Client: The target is a YkgJ family cysteine cluster protein from Myxococcia: MRLDRCTAERWTEARLGALSLALGLGDDPWPPIERVRSLYRSIDADVSAQASNLELPCRPGCDACCHEAVFLSAPEFLVVAADLFANKASTALRQILFEMQQVADRFSDELELLDAIESGHERDDVAARVKFRCPLLGPDGRCSVYASRELNARTFGLTWDEHRDHPFGCSLTHERLRVLSDCAPKGNFSGSQLVGARASRRALVASFPATSAKVQVYPWWFRQYAEHFDGA

The starting minibinder is: VKYTIRKRVKLLYIVRGKDELDDETLEELAERLEPEIPDEGTTVHILYIDSDGNISVAHLFKKDGELYAKLFPAEPAR

Here is the predicted structure of the unmutated complex.
């Protein structure tokens, strides 16, 4: 056997590749990451155009969505992990993992239901019971992975929930949209004018093998892949 | 106990060990895992976690009938 010791520079990429493999996204992490980041750039352009017309409260520093259980796919989670591995010291990662595990323990029954229920409004109703201060929220009230946030966080108030026939959003975005609806004829903003985050996620996931099709909440992902963040 | 293989997911082995992954332990792991390593074109990954929670990564692959290992040692704690 021939053994080669690689540089510390390659260590972060190798760690990310191990997670990518565990997620079913292949052992080269960069193709799935670049595909997600390309989608995020497209979504951000659409959101910027729509948000200026609606005066929604979403901005860097707003933490309203950081108290909701939001869904993300495996490739979206890989992008979050890439940000964390590049920018956080081991002690910070261990603290984030610890706090995510505490949330997962507190909502263990809900996470089991989310694992069993494949889709539909029933799944959204279970997720609505999971309320917590997101461990990714920094001490200054800003998301520590804001640039790498998932599709739901990018599109709060701007994506349509076809099941409930109203926009997805936090309480702040719902209140703003209610005010707009009260002050203007119905149909001035409609589902056809909003960003389709669920459709975009379905298309993203469909571009990868079916073994990577899971869509779950942050505590579920961190608990499922805990060894990748700190083996404790 | 020197190490324990905690989990396997296709081409990934999650291994918990007492001490930081050294060359000798990696050579032992690679020889132990060799029968399960696919012939050429495929890399097997090891995610190794020591008792302090430090993470090392290794790649195992076969080339020209010979077993190769690349070790990416854990970064020192800050």
């Amino acid at each position: 056997m021939r053994l080669d010791r690689c540089t510390a520079e390659r260590w972060t990429e190798a760690r990310l590749g191990a997670l990518s493999l565990a997620l079913g996204l292949g052992d080269d992490p960069w193709p799935p990451i670049e595909r997600v980041r390309s989608l995020y750039r497209s979504i951000d352009a659409d959101v910027s155009a729509q948000a200026s017309n609606l005066e929604l409260p979403c901005r860097p520093g707003c933490d309203a969505c950081c108290h909701e259980a939001v869904f993300l796919s495996a490739p979206e989670f890989l992008v979050v992990a890439a940000d964390l591995f590049a920018n956080k010291a081991s002690t910070a990662l261990r603290q984030i993992l610890f706090e995510m595990q505490q949330v997962a323990d507190r909502f263990s029954d809900e996470l089991e239901l989310l694992d069993a229920i494949e889709s539909g409004h029933e799944r959204d109703d279970v997720a609505a019971r999971v309320k917590f201060r997101c461990p990714l929220l920094g001490p200054d009230g800003r998301c520590s992975v804001y640039a790498s946030r998932e599709l739901n966080a990018r599109t709060f108030g701007l994506t349509w929930d076809e099941h409930r026939d109203h926009p997805f959003g936090c309480s702040l975005t719902h209140e703003r949209l209610r005010v707009l609806s009260d002050c203007a004829p119905k149909g001035n903003f409609s589902g056809s004018q909003l960003v389709g985050a669920r459709a975009s996620r379905r298309a993203l996931v469909a571009s990868f093998p079916a073994t990577s099709a899971k869509v779950q909440v942050y505590p579920w992902w961190f608990r499922q892949y805990a060894e990748h963040f700190d083996g404790a | 106990v020197k190490y324990t293989i905690r989990k396997r997911v296709k081409l990934l082995y999650i291994v918990r060990g007492k001490d930081e992954l050294d060359d000798e332990t990696l050579e032992e792991l690679a020889e132990r895992l060799e029968p399960e390593i696919p012939d050429e074109g495929t890399t097997v990954h090891i995610l190794y976690i020591d008792s302090d929670g430090n993470i090392s990564v290794a790649h195992l692959f076969k080339k020209d009938g010979e077993l190769y290992a690349k070790l990416f040692p854990a970064e020192p704690a800050r």

Consultant: All structures and outcomes here are a model's predictions, not measurements.

Client: What does p.Glu66Pro/p.Phe72Met do?

Consultant: It gives a far poorer predicted binder, with no reliable placement. In the starting binder's fifth strand, Glu66 forms a salt bridge with target Arg2, and Phe72 rests against target Cys6, Arg10, Trp11 and Ala14. Losing the charge, straining the strand with proline or removing the ring could each be responsible.

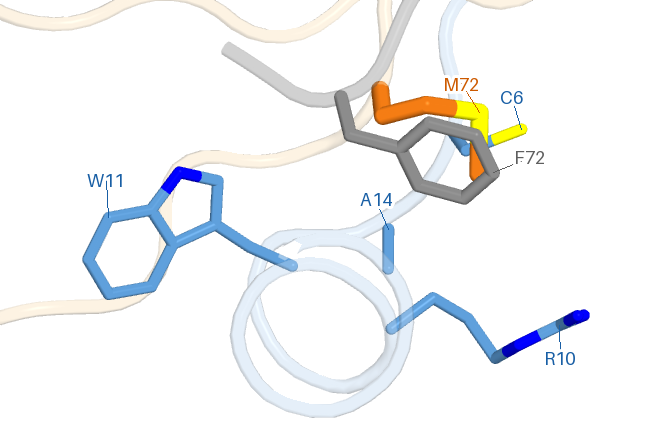
p.Phe72Met overlaid on the earlier pose near target Cys6, Arg10, Trp11 and Ala14, with the old side chain gray, the new orange and target residues blue. Here and below, any dashes link polar atoms that lie close in one sampled model; a bond that most other predictions lack is treated as absent in the text.

Client: And p.Asn54Arg, in the fourth strand?

Consultant: It ranks about level with the incumbent, still the starting design. Asparagine only grazes target Arg94 and arginine finds no lasting partner, so little seems at stake.

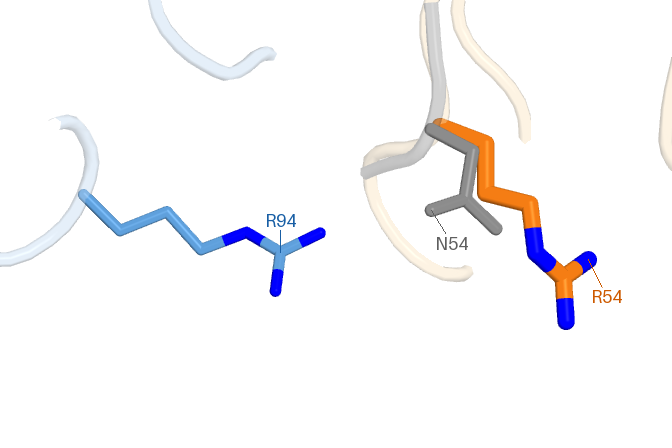
p.Asn54Arg near target Arg94.

Client: How about p.Leu26Ile/p.Phe72Leu/p.Glu75Pro?

Consultant: The calculation strongly disfavors it and cannot place it confidently. In the incumbent, helical Leu26 brushes target Leu3, and loop residue Glu75 lies against target Trp11. The binder's Phe72 ring is gone again, but the three replacements cannot be separated.

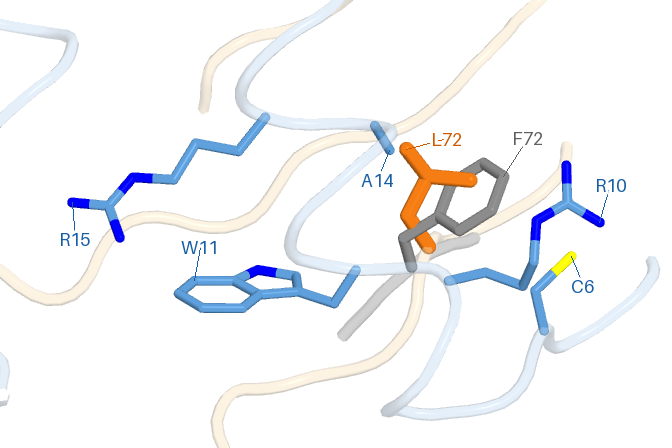
p.Phe72Leu overlaid on the earlier pose near target Cys6, Arg10, Trp11 and Ala14.

Client: What about p.Leu26Asn alone?

Consultant: It ranks far worse. The binder docks differently, and asparagine makes no consistent target contact. Since leucine hardly reaches target Leu3, its value may lie in hydrophobic packing that positions the binder's own helix.

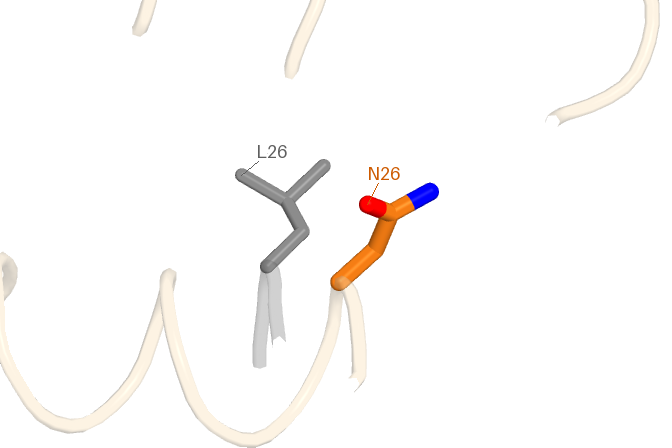
p.Leu26Asn, with the old binder overlaid on the new pose and no target residue close enough to draw.

Client: And p.Leu26Lys/p.Ile49Gly/p.Ser56Gly?

Consultant: This is a much poorer predicted binder, with an uncertain pose. Besides losing Leu26, the binder gives up third-strand Ile49, which meets target Glu227 and Gly231, and fourth-strand Ser56, which skims target Trp11. Glycines may also loosen the sheet.

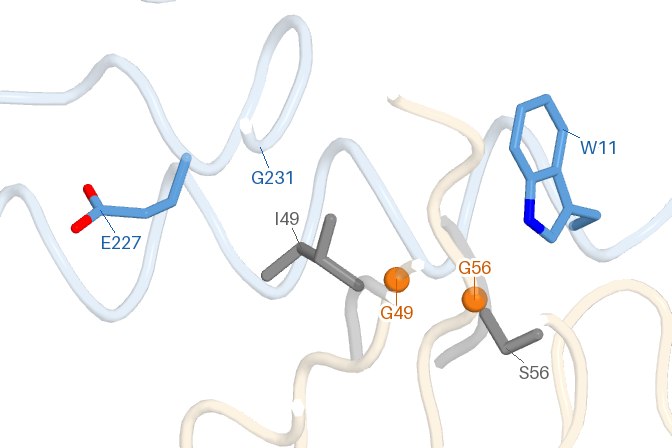
p.Ile49Gly/p.Ser56Gly overlaid on the earlier pose near target Trp11, Glu227 and Gly231.

Client: What happens with p.Leu67Gln, in the fifth strand?

Consultant: The ranking is essentially unchanged, so the incumbent stays. Like leucine, glutamine lies against target Met1 and pairs its backbone with target Arg2, hydrogen bonding that needs no particular side chain. Binder Arg78 gains a hydrogen bond to the target's Lys88 backbone, without evident benefit.

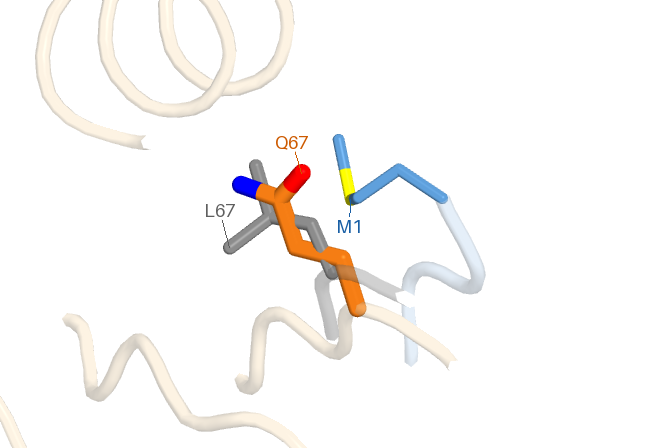
p.Leu67Gln beside target Met1.

Client: And p.Ile55Lys, in the fourth strand?

Consultant: It ranks worse. Lysine touches target Trp11 and forms a salt bridge with target Asp230, but the backbone hydrogen bond to Trp11 disappears. Binder Ile49 and Val57 also lose target Gly231 and Arg15, respectively. Despite new packing elsewhere, the charge pair apparently cannot pay for the rearrangement.

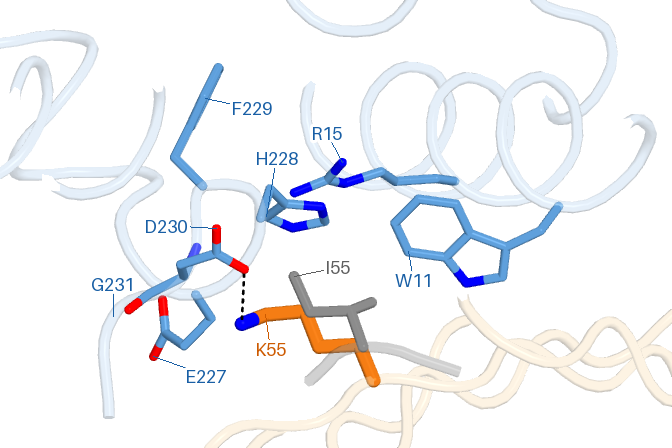
p.Ile55Lys among target Trp11, Glu227, Asp230 and Gly231.

Client: How does p.Leu12Val/p.His45Trp/p.Phe72Asn fare?

Consultant: It is heavily disfavored by the calculation, with no dependable pose. In the incumbent, second-strand Leu12 covers target Leu21 and Ala22, while third-strand His45 touches target Leu21 and hydrogen bonds to target Asp27. Shortening one, enlarging the other and making binder position 72 polar could all hurt.

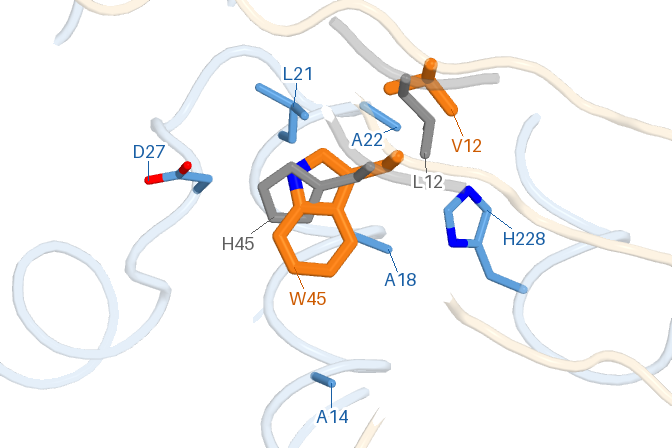
p.Leu12Val/p.His45Trp overlaid on the earlier pose near target Ala18, Leu21, Ala22 and Asp27.

Client: What about p.Glu75Pro alone?

Consultant: It is a better predicted binder and becomes the incumbent. Proline keeps the contact with target Trp11; its ring suits an aromatic face and may stiffen the loop. The gain comes despite binder Glu66 losing its salt bridge and binder Ile49 losing target Gly231. The earlier triple's poor showing therefore probably came from its other replacements.

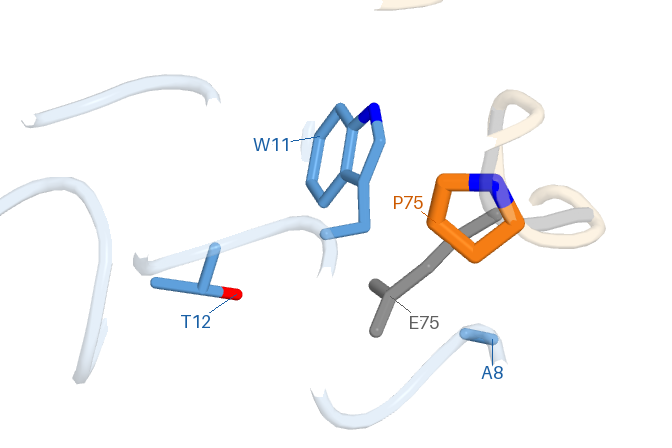
p.Glu75Pro near target Ala8, Trp11 and Thr12.

Client: And p.Leu71Trp/p.Ala77Leu?

Consultant: That design ranks worse. In the fifth strand, tryptophan keeps leucine's backbone bonds to target Asp4 and Cys6 and its packing on target Arg5. Binder loop position 77 stays unengaged, and binder Ile49 regains target Gly231. These contacts don't explain the decline.

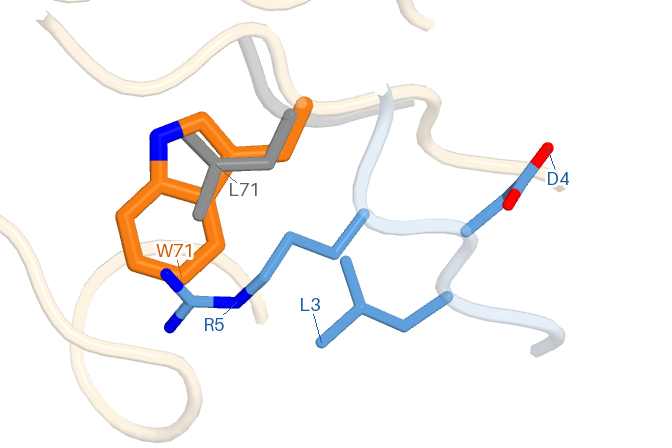
p.Leu71Trp beside target Leu3, Asp4 and Arg5.

Client: What of p.Arg8Lys/p.Gly41Arg/p.Tyr68His?

Consultant: The calculation favors it, and all three replacements carry forward. Binder positions 8, in the first strand, and 41, in a loop, have no stable target contact before or after. Fifth-strand histidine lies against target Arg2 as tyrosine does. Nothing here reveals which replacement helps.

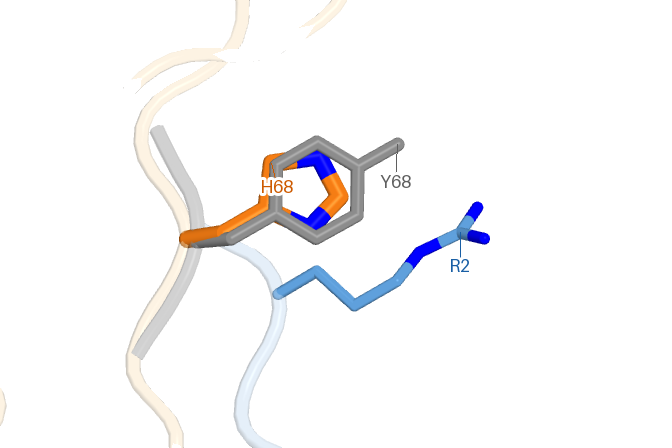
p.Tyr68His beside target Arg2.

Client: And p.Lys70Ala, in the fifth strand?

Consultant: It is a poorer predicted binder. Lysine sits near the like charge of target Arg10, but also packs against target Cys6, whereas alanine scarcely reaches target Asp4 and Cys6. The incumbent's salt bridge from binder Lys7 to target Glu227 also goes. The long side chain seems worth more than any repulsion costs.

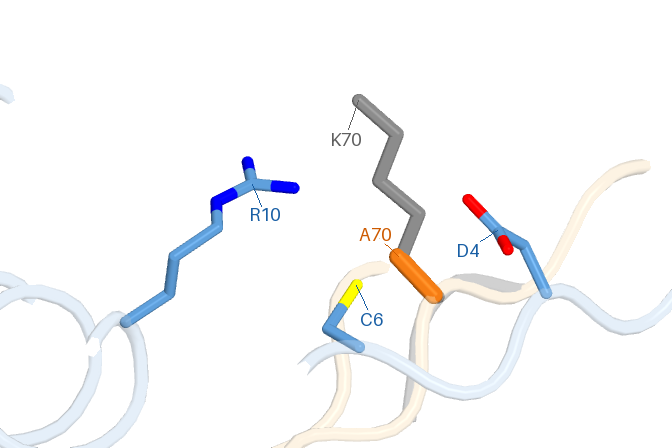
p.Lys70Ala near target Asp4, Cys6 and Arg10.

Client: How about p.Leu26Phe/p.Leu47Gln/p.Phe72Trp?

Consultant: It ranks much worse. Binder Phe26 adds target Met1 to leucine's contact with Leu3, and binder Trp72 keeps phenylalanine's partners. Third-strand Leu47 fits against target Glu227 and His228, but glutamine only grazes them. The binder also loses the Lys7 salt bridge, Val9's contact with target Ala22 and Leu12's with target Leu21. Lost hydrophobic packing is a plausible cause, though added bulk could contribute.

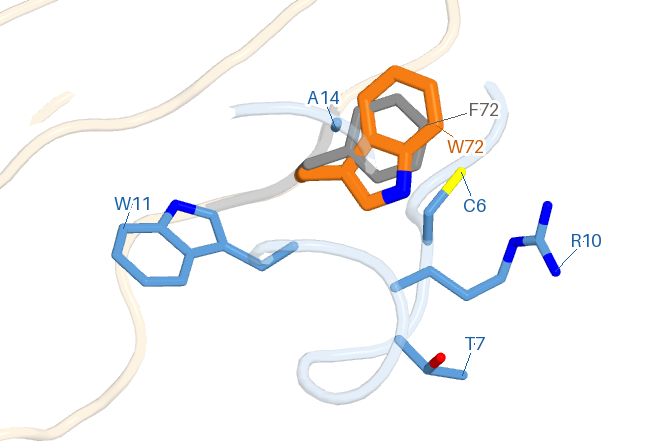
p.Phe72Trp against target Cys6, Arg10, Trp11 and Ala14.

Client: And p.Leu12Ile/p.Lys70Ala?

Consultant: It is a far poorer predicted binder. The incumbent's Leu12 spans target Ala18 and Leu21, while isoleucine keeps only Ala18. Binder Ala70 again barely reaches the target, and binder Lys7 and Val9 lose their contacts, although binder Lys10 gains a salt bridge with target Asp27. The drop exceeds that for p.Lys70Ala alone, suggesting leucine's shape matters.

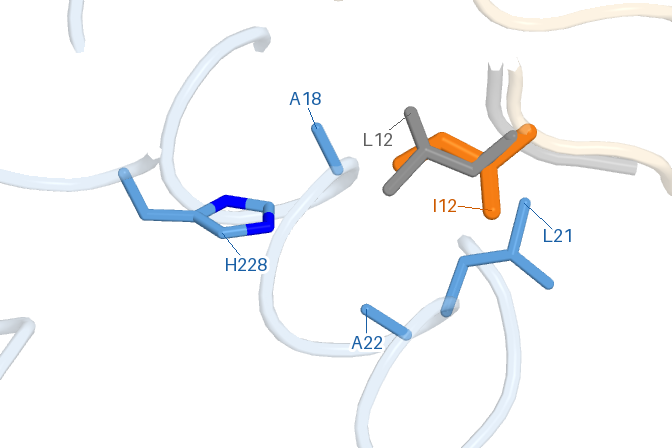
p.Leu12Ile near target Ala18, Leu21 and Ala22.

Client: What does p.Val1Leu/p.His59Gln give?

Consultant: It ranks better and takes over as incumbent. The binder's first residue has no sustained target contact either way, and fourth-strand glutamine brushes target Ala14 just as histidine does. The contacts leave this gain unexplained.

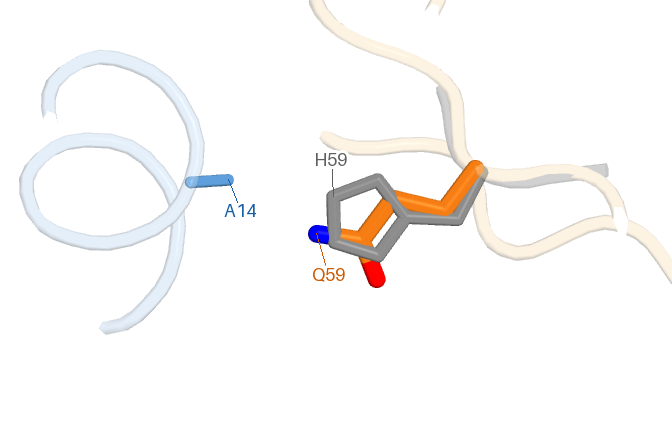
p.His59Gln near target Ala14.

Client: And p.Asn54Gln/p.Ile55Tyr?

Consultant: The calculation disfavors it. Glutamine loses a faint contact with target Arg94. Tyrosine retains the backbone bond to target Trp11, packs against it, and hydrogen bonds to the backbones of target Glu227 and Asp230. However, binder Arg16 and Ile49 lose interactions with target Gly231, and binder Leu12 loses target Leu21. Like lysine here, tyrosine may gain contacts at the wider interface's expense.

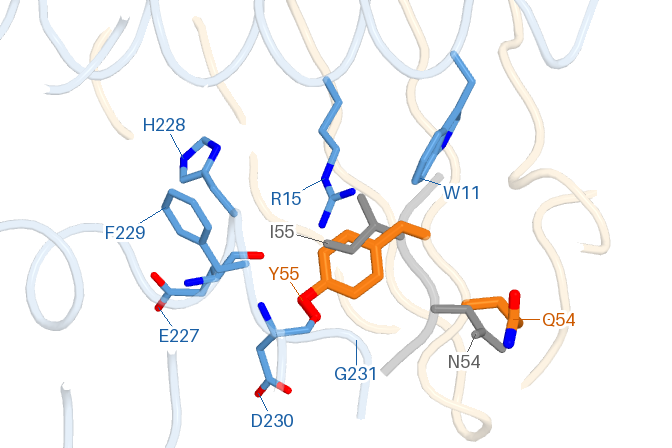
p.Asn54Gln/p.Ile55Tyr near target Trp11, Glu227, Asp230 and Gly231.

Client: What about p.Glu27Ile, in the helix?

Consultant: It ranks about the same, so the incumbent stands. Both side chains rest on target Met1, suggesting charge matters little here. Nearby, binder Leu26 and Ala30 gain packing while binder Ala69 loses some.

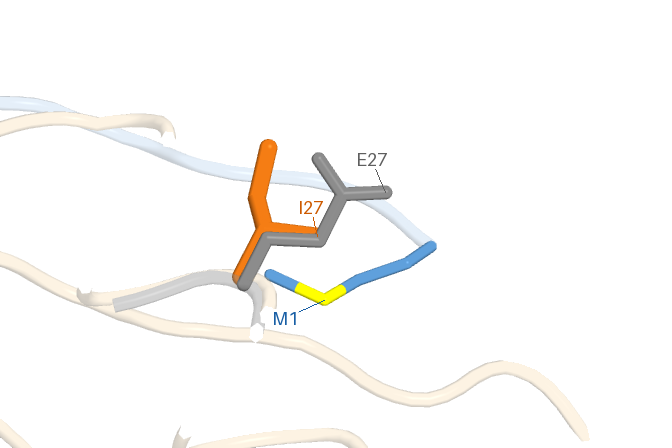
p.Glu27Ile beside target Met1.

Client: Which design comes out best overall?

Consultant: The one carrying p.Val1Leu/p.Arg8Lys/p.Gly41Arg/p.His59Gln/p.Tyr68His/p.Glu75Pro. It ranks far better than the start, with a confidently predicted interface.

Its sequence is: LKYTIRKKVKLLYIVRGKDELDDETLEELAERLEPEIPDERTTVHILYIDSDGNISVAQLFKKDGELHAKLFPAPPAR

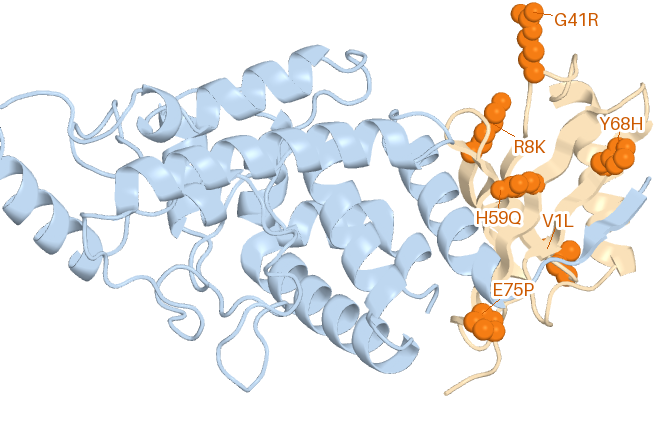
The final complex, with the target pale blue, the binder pale orange and side chains that differ from the start as orange spheres.

Client: What does this target want from a binder?

Consultant: The predictions favor a strand that pairs through binder residues 67, 69 and 71 with the backbone of target Arg2, Asp4 and Cys6. Around it, they favor a long side chain such as Lys70 against target Cys6, and Pro75 against target Trp11. Binder Phe72 also meets Trp11 and seems worth keeping, though it is never replaced alone.

Across the binder's sheet, the favored design puts hydrophobic Leu12 on target Ala18 and Leu21, Leu47 and Ile49 by target Glu227, and Val57 on target Ala14 and Arg15. Polar links join binder Lys7, Arg16, Asp23, His45 and Glu66 to target Glu227, Gly231, Arg5, Asp27 and Arg2, respectively.

Binder positions 27, 54 and 67 look tolerant of the single replacements tried. The predictions argue against replacing binder Leu26, trimming Lys70, swapping Leu12 for a beta-branched residue, or putting a longer side chain at 55, even when it makes new contacts.